# Designing a minibinder against a sigma-70 family sigma factor

The site on this target, a sigma-70 family RNA polymerase sigma factor from Actinomycetota, mixes aromatic and aliphatic side chains with acidic and basic ones across helices and loops. A binder has to cover the greasy parts without stranding polar groups away from water or a partner.

Target sequence: MQSRTIALRVPTMDTTSFDDFYRAHHADAVRWAVGLVGSRAVAEELAHDSLAAVGGRLATLDNPTGYLRRTVVNRARSWLRSHEREQRRARRASAGSPTSYSPETGEMLDALGVLPYKQRAAVTLRYWCDWTDEDIGDALECAPATVRVLLHRGIATLKKEITQ

Starting binder, 77 residues: PPRLSRYAPRDSPYSEAAQYWYLKAEVLGVDVPPEALGAIARRAKRRADRGDGEPEEILREARRELRRLVDEYRRRR

Predicted complex (target, then binder):
């Protein structure tokens, strides 16, 4: 007990690196996850789990930030696939009641929910998370040119949603 | 396409509001300069940091300014 606690507070490479990494990326990971899943509570859990997964591998990863990006995107996809009915209910409830986010964010999250996942992820990550086409492509396992196609299709679909 | 982050403060509700209107403008096909959206967010954050008004009212004003800017560019087409 005492040595484990001291290791977490003493500047060891694993403990200190994880604390620094967590502080540097936690808010971003939550923001990314909110855009992808549409629920603050789910997003906080996904972000925490993603940071923990990176933390367990910090000593071996060449690019922990890239790994975090991919992990958040993959965990969000898995969550959405498993909770499709619940996600639709949560989006409708958020539109009509107080949420953990602004009314503007809630409205946009509802609209994004009509997109296929890769289009939703590309639009969210580009416009709300300010990711580059290269970072989005890495996380979605596609070329930057494909990211641009996903963005174009996603924006076109969202435009139809507004004008209908 | 230009990125809003160059012009808006990071990690603030004013930036979240500007990001919403930037995406909304893109969806509406309205070419709003991201620098103009960012300027609204920066002004609101400076006011909040100075204590120049209630944070919630500053945010509501910023949202109205962002909407008006997008509406103005929409009408110019």
């Amino acid at each position: 007990m005492q040595s484990r606690t001291i290791a977490l507070r003493v500047p060891t490479m694993d403990t200190t690196s994880f604390d620094d990494f967590y502080r540097a990326h936690h808010a971003d990971a939550v923001r990314w996850a909110v855009g992808l899943v549409g629920s603050r509570a789910v997003a906080e859990e996904l972000a925490h789990d993603s940071l923990a997964a990176v933390g367990g591998r910090l000593a071996t990863l060449d690019n922990p930030t890239g790994y975090l990006r991919r992990t958040v995107v993959n965990r969000a996809r898995s969550w959405l696939r498993s909770h499709e009915r619940e996600q639709r209910r949560a989006r409708r409830a958020s539109a009509g009641s107080p949420t953990s986010y602004s009314p503007e964010t809630g409205e946009m999250l509802d609209a994004l929910g009509v997109l296929p996942y890769k289009q939703r992820a590309a639009v969210t990550l580009r416009y709300w998370c300010d990711w580059t086409d290269e970072d989005i492509g890495d996380a979605l396992e596609c070329a930057p040119a494909t990211v641009r196609v996903l963005l174009h299709r996603g924006i076109a679909t969202l435009k139809k949603e507004i004008t209908q | 396409p230009p990125r809003l982050s160059r012009y808006a403060p990071r990690d603030s509700p004013y930036s979240e509001a500007a990001q919403y209107w930037y995406l909304k403008a893109e969806v509406l096909g309205v070419d709003v300069p991201p620098e103009a959206l960012g300027a609204i967010a920066r002004r609101a954050k400076r006011r909040a940091d100075r204590g120049d008004g209630e944070p919630e009212e500053i945010l509501r004003e910023a949202r109205r300014e962002l909407r008006r800017l997008v509406d103005e560019y929409r009408r110019r087409r």

None of these binders has been made or assayed, so all structures and binding effects are predictions. Each round makes substitutions in the binder's parent sequence, meaning the best design so far, and is compared with it.

## Round 1: Ser5Ala/Tyr22Phe/Glu26Thr

Predicted binding is essentially unchanged, so the parent stays. Ala5, in the binder's N-terminal loop, hydrogen-bonds to target Asp130 through its backbone in place of the serine's bond. In helix 1, Phe22 and Thr26 both stay against target Tyr127, though the shorter threonine misses target Ile155. The Tyr22 hydroxyl and the Ile155 contact appear dispensable in this combination.

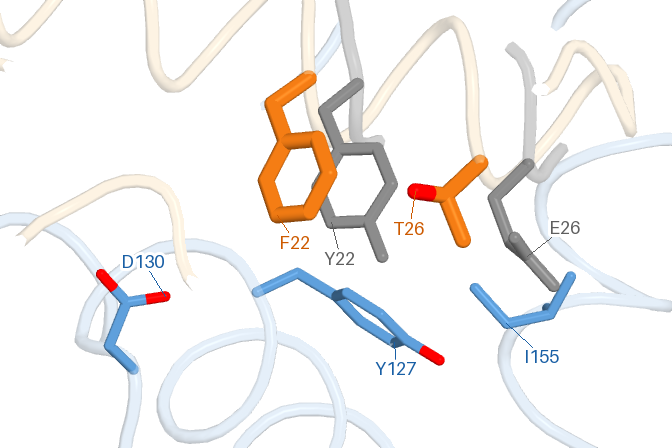
Glu26Thr and Tyr22Phe near target Tyr127, Asp130 and Ile155, with old side chains gray, new ones orange and target residues blue. Dashes in these pictures mark polar contacts in a single prediction; the description keeps to bonds found in a majority of the models.

## Round 2: Leu28Gln/Arg63Gln

This pair makes no appreciable difference to predicted binding and is not kept. Binder Leu28 only grazes target Lys159, and glutamine finds no steady partner. In helix 3, Gln63 gives up the arginine's salt bridge to target Glu104 and merely brushes target Tyr101, while binder Tyr20 picks up target Thr105.

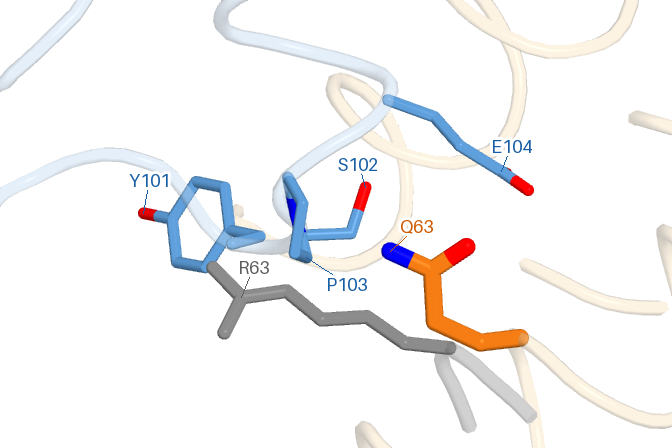
Arg63Gln beside target Tyr101, Ser102, Pro103 and Glu104.

## Round 3: Pro1Gln/Arg63Ile

Again the predicted binding holds level, and the parent is retained. The binder's first residue loses a faint contact with target Arg126. Ile63 trades the Glu104 salt bridge for packing against target Tyr101, and binder Arg67 pairs with Glu104 instead. Binder Tyr20 and Lys24 also gain contacts with target Thr105 and Met108, respectively. Arg63 thus looks replaceable.

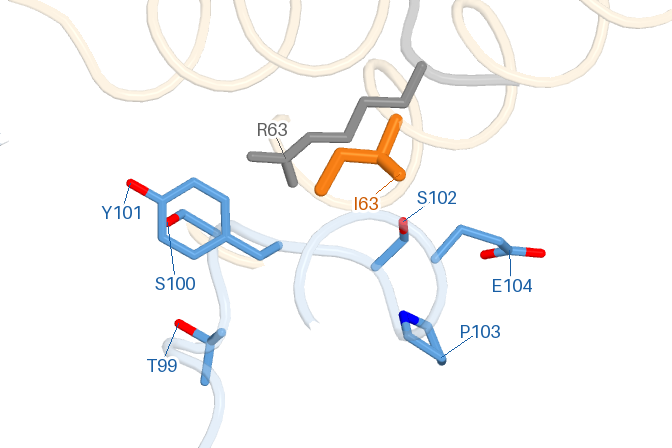
Arg63Ile along the target stretch from Thr99 to Glu104.

## Round 4: Gln19His

This single substitution is predicted to improve binding and gives a new parent. Gln19, in helix 1, lies against target Trp128 and hydrogen-bonds to its backbone. Histidine keeps both interactions and also bonds to the backbone of target Tyr127. Its rigid ring, with two nitrogens, plausibly suits a spot that offers both aromatic surface and exposed backbone. Binder Leu4 and Ser5 also gain backbone hydrogen bonds to target Asp130.

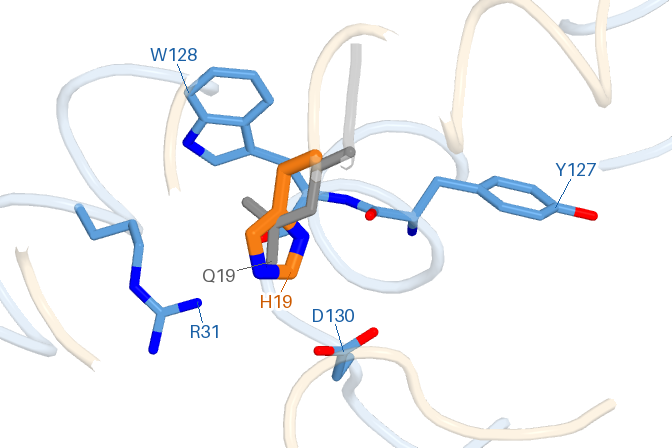
Gln19His among target Arg31, Tyr127, Trp128 and Asp130.

## Round 5: Pro1Ser/Leu4Glu/Val27Glu

Binding is predicted to be severely impaired, and the variant is dropped. It has no reliable modelled placement, so only the parent's contacts offer clues. Pro1 skims target Arg126, Leu4 bonds through its backbone to target Asp130, and Val27 rests against target Leu158 and Lys159. The new carboxylates would sit near an acid and on largely hydrophobic surface, and either could be responsible.

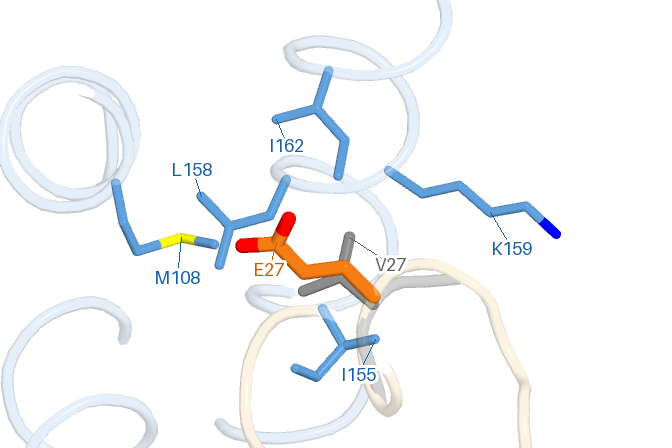
Val27Glu, with the variant overlaid on the parent's pose, near target Met108, Ile155, Leu158, Lys159 and Ile162.

## Round 6: Asp11Asn/Ser12Thr/Tyr20Phe

Together these are predicted to improve binding, and all three carry forward. Binder loop residue Asp11 sits near the like charge of target Asp28, whereas neutral asparagine hydrogen-bonds to that acid and contacts target Ala27. Phe20 keeps the tyrosine's contacts with target Glu104 and Met108 and adds Thr105. Position 12 has no steady partner either way. Relief of repulsion is an attractive explanation, but no substitution is isolated here.

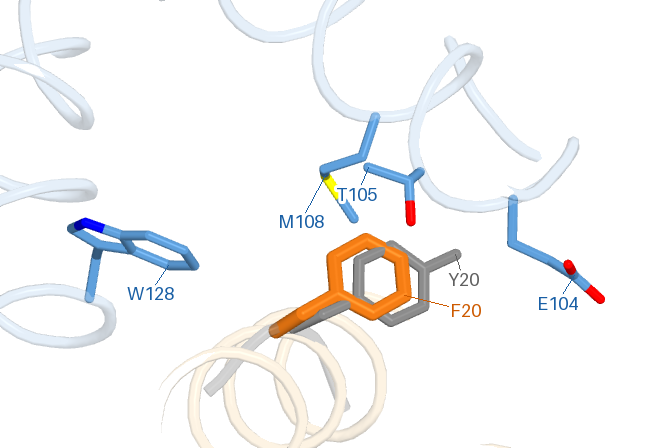
Tyr20Phe with target Glu104, Thr105, Met108 and Trp128.

## Round 7: Arg10Asn/Tyr22Gln/Leu23Ala

The set is predicted to impair binding sharply, so the parent stands. Binder Leu23 spans target Met108, Val123 and Tyr127, but alanine reaches only Tyr127, probably leaving a gap. Gln22 replaces ring packing on that tyrosine with a bond to its backbone. Asn10 contacts target Arg31 but forfeits the salt bridge to target Asp28. Hydrogen bonds from binder Asn11 to Asp28 and from binder His19 to the Tyr127 backbone also disappear.

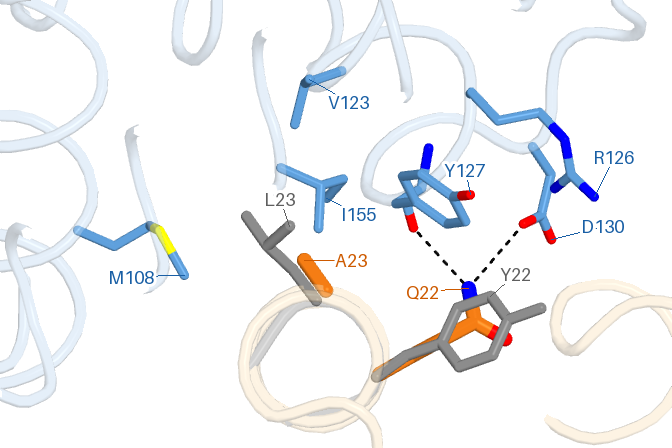
Leu23Ala and Tyr22Gln near target Met108, Val123, Arg126, Tyr127, Asp130 and Ile155.

## Round 8: Ser5Thr/Leu23Met/Glu26Asp

These substitutions are predicted to impair binding greatly and are discarded. Thr5 preserves the serine's interactions with target Asp130. Unbranched Met23 loses target Val123, and Asp26 keeps a hydrogen bond to target Tyr127 but falls short of Ile155. Binder Tyr22 also leaves Tyr127, while binder Trp21 gains target Glu104. Since round 1 tolerates losing Ile155, disturbed packing around positions 22 and 23 is the likelier cause.

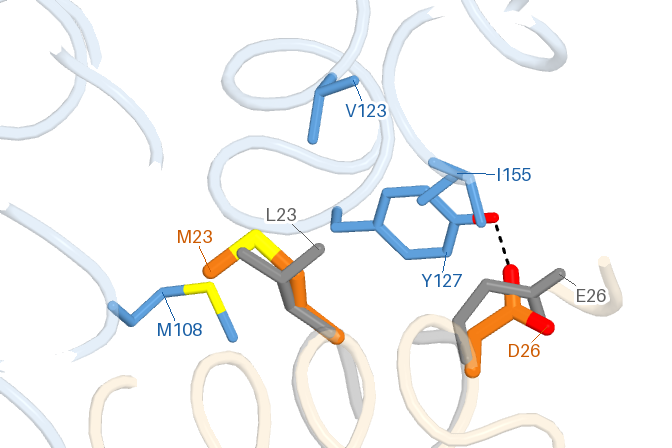
Leu23Met and Glu26Asp with target Met108, Val123, Tyr127 and Ile155.

## Round 9: Leu4Ile/Glu16Arg/Val27Ile

This combination is predicted to impair binding, leaving the parent in place. Arg16, in helix 1, keeps the glutamate's contact with target Trp128 and adds Tyr101, but brings positive charge close to target Arg31. Ile27 retains target Leu158, Lys159 and Ile162 yet loses Met108, despite being larger than valine. Position 4 only brushes target Asp130 either way. Repulsion and a poorer fit may both contribute.

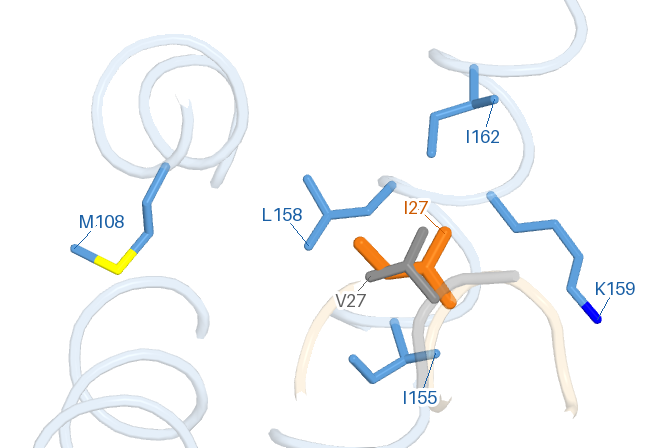
Val27Ile among target Met108, Ile155, Leu158, Lys159 and Ile162.

## Round 10: Asn11His/Tyr22Trp/Glu26Met

Here binding is predicted to be impaired, and nothing is kept. His11 stays against target Ala27 without the hydrogen bond to Asp28. Trp22, like the tyrosine, contacts just target Tyr127. Met26 loses the glutamate's hydrogen bond to that residue, along with target Ile155. Binder His19 exchanges its Tyr127 backbone bond for one to target Arg31. Lost polar pairings may explain the result.

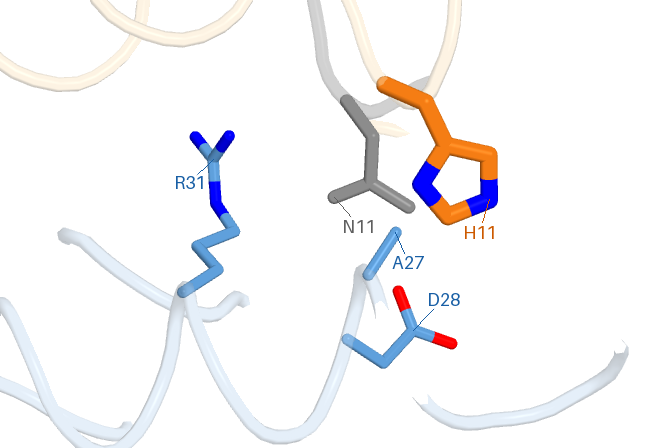
Asn11His beside target Ala27, Asp28 and Arg31.

## Round 11: His19Asn

On its own, this substitution is predicted to impair binding, so histidine stays. Asparagine still lies against target Trp128 and bonds to its backbone, but loses the Tyr127 backbone bond and a contact with target Asp130. A new bond from binder Arg3 to the Asp130 backbone does not make up for it. Like glutamine, this amide seems unable to bridge both backbone sites.

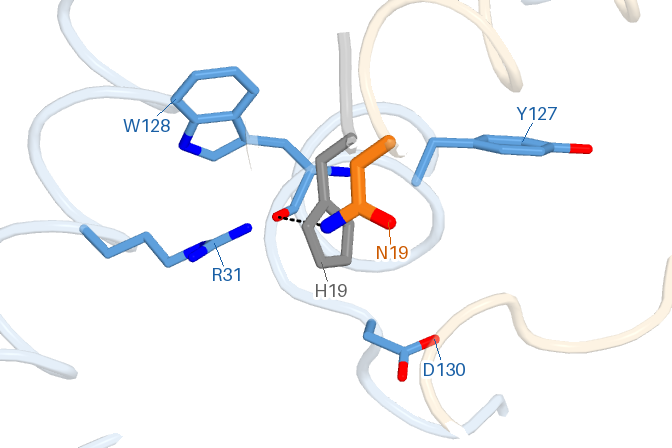
His19Asn with target Arg31, Tyr127, Trp128 and Asp130.

## Round 12: Arg3Leu/Val27Thr

The pair is predicted to impair binding and is set aside. Leu3 keeps contact with target Asp130 but leaves target Arg126, removing both a like-charge approach and some packing. Thr27 resembles valine in shape, yet loses target Met108 and Lys159 while keeping Leu158 and Ile162. A hydroxyl may suit this greasy patch poorly, although the loop substitution could share the blame.

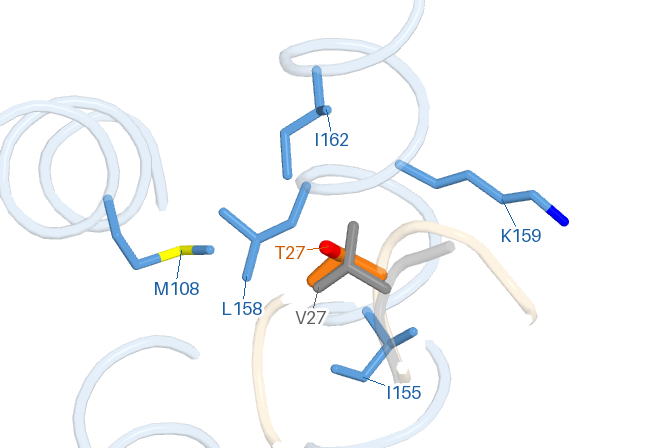
Val27Thr near target Met108, Ile155, Leu158, Lys159 and Ile162.

## Round 13: Asn11Asp/Glu16Lys/Arg67Ile

These three are predicted to impair binding heavily, and the parent remains. Asp11 loses the hydrogen bond to target Asp28 and only skims Ala27 and Arg31. Lys16 hardly reaches target Trp128, and Ile67, in helix 3, abandons a salt bridge to target Glu104. Binder Trp21 gains contact with Glu104, but the charges are plausibly a worse match overall.

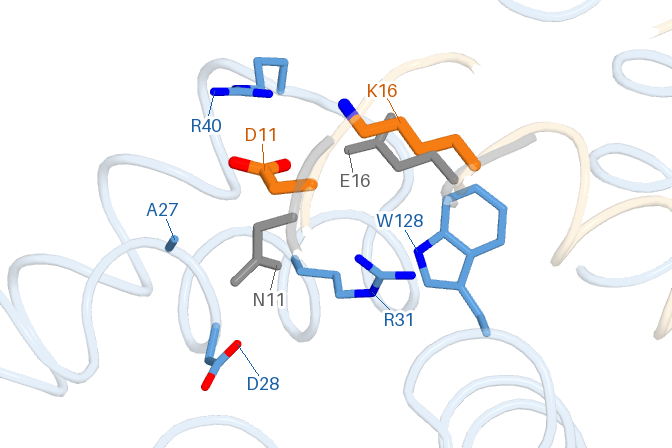
Asn11Asp and Glu16Lys with target Ala27, Asp28, Arg31, Arg40 and Trp128.

## Round 14: His19Ser/Leu23Ile

This variant is also predicted to impair binding and goes no further. Ser19 still touches target Trp128 but bonds to target Arg31 instead of the Tyr127 and Trp128 backbone. Ile23 keeps target Met108 and Tyr127 but swaps Val123 for Trp128. Binder Ser15 gains a hydrogen bond to Arg31, and binder Arg3 a salt bridge to target Asp130, apparently without offsetting the losses.

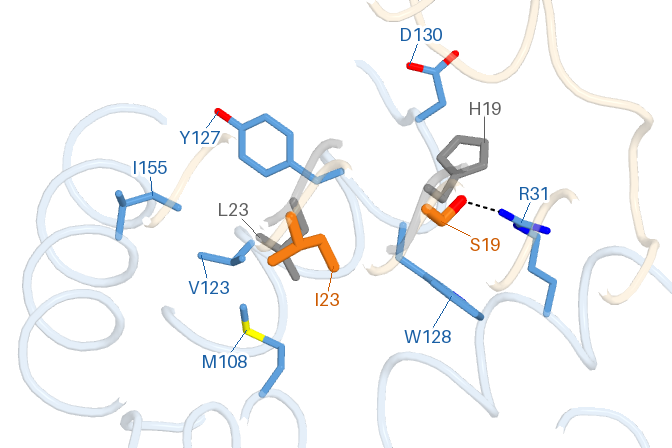
Leu23Ile and His19Ser among target Arg31, Met108, Val123, Tyr127, Trp128, Asp130 and Ile155.

## Round 15: Glu16Asp/Tyr22Trp

The two are predicted to improve binding and enter the parent sequence. Asp16 stays against target Trp128 and forms a salt bridge with target Arg31 that the longer glutamate lacks. Trp22 spreads beyond target Tyr127 onto Arg126 and Asp130. Binder Arg3 gains a backbone bond to Asp130, while binder Lys24 loses target Met108. Tryptophan makes no such extra contacts in round 10, so its contribution may depend on its neighbours.

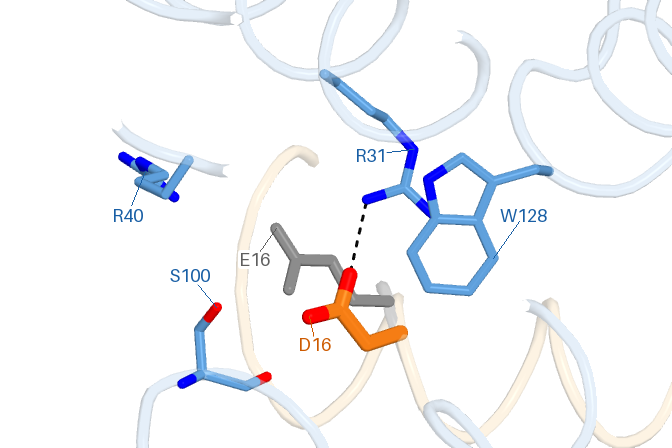
Glu16Asp near target Arg31, Arg40, Ser100 and Trp128.

## Round 16: Asp16Glu/His19Arg

Binding is predicted to be strongly impaired, so neither is adopted. Both residues still contact target Trp128, but Glu16 loses the salt bridge to target Arg31. Arg19 places a like charge beside Arg31 and lacks the histidine's bonds to the target backbone. Binder Arg3 and Leu4 lose their backbone bonds to target Asp130, and binder Trp22 leaves it too. Glutamate is tolerated in earlier parents, which points toward Arg19.

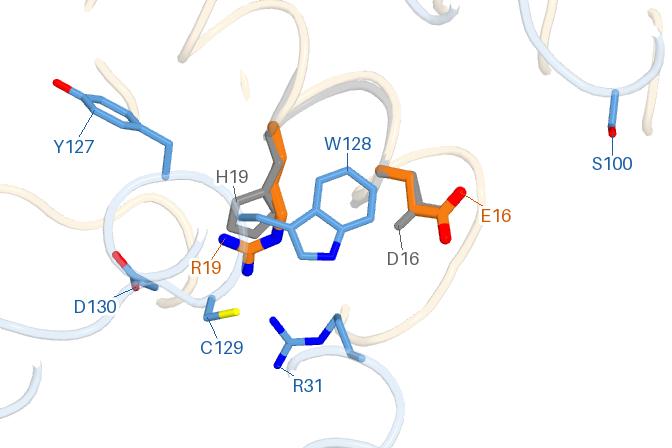
His19Arg and Asp16Glu with target Arg31, Ser100 and the stretch from Tyr127 to Asp130.

## Round 17: Arg3His/Gly29Phe/Arg63Lys

This set is predicted to impair binding drastically and is rejected. The model cannot place the variant with confidence. In the parent, Arg3 bonds through its backbone to target Asp130, Arg63 grazes target Ser102, and loop residue Gly29 has no steady target contact. These contacts do not explain the result, though replacing glycine might strain the turn after helix 1.

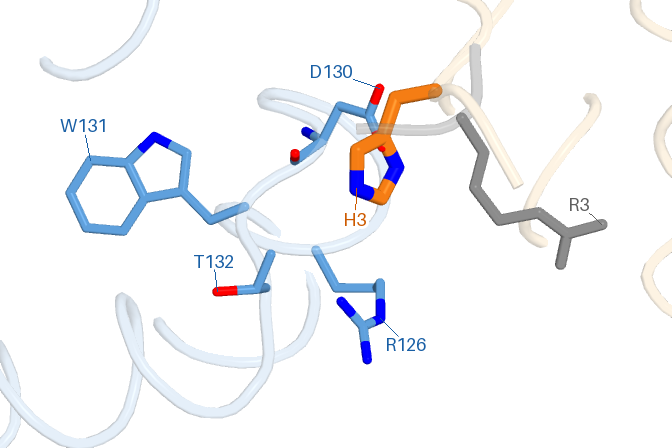
Arg3His, with the variant overlaid on the parent's pose, near target Arg126, Asp130, Trp131 and Thr132.

## What this target wants from a binder

The best design comes from round 15 and carries Asp11Asn/Ser12Thr/Glu16Asp/Gln19His/Tyr20Phe/Tyr22Trp. It is predicted to bind far better than the starting design, with a confidently modelled interface.

Final sequence: PPRLSRYAPRNTPYSDAAHFWWLKAEVLGVDVPPEALGAIARRAKRRADRGDGEPEEILREARRELRRLVDEYRRRR

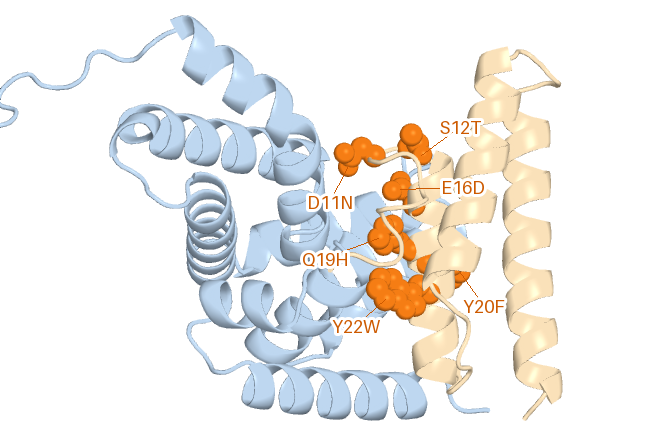
The final complex, with the target pale blue, the binder pale orange and side chains that differ from the start as orange spheres.

The predictions favor histidine at binder position 19, bonding to the backbone of target Tyr127 and Trp128. This is the best-supported preference, because single substitutions show it ahead of both glutamine and asparagine.

The other preferences are inferred from combined substitutions. Helix 1 supplies the hydrophobic contacts: Phe20 against target Glu104, Thr105 and Met108; Trp22 over target Arg126, Tyr127 and Asp130; Leu23 across target Met108, Val123 and Tyr127; and Val27 against target Leu158, Lys159 and Ile162. Every variant replacing Leu23 or Val27 fares worse, even with similar side chains, and every Leu23 replacement loses Val123.

Around that core, the predictions favor complementary polar groups. Binder Arg10 and Asn11 pair with target Asp28, Asp16 with target Arg31, and Glu26 with target Tyr127, while the backbone of binder residues 3 to 5 holds target Asp130. Binder position 63 appears more forgiving. The predictions argue against an acid at binder position 11, positive charge at 16 or 19, polar side chains at 27, and probably a bulky replacement for Gly29.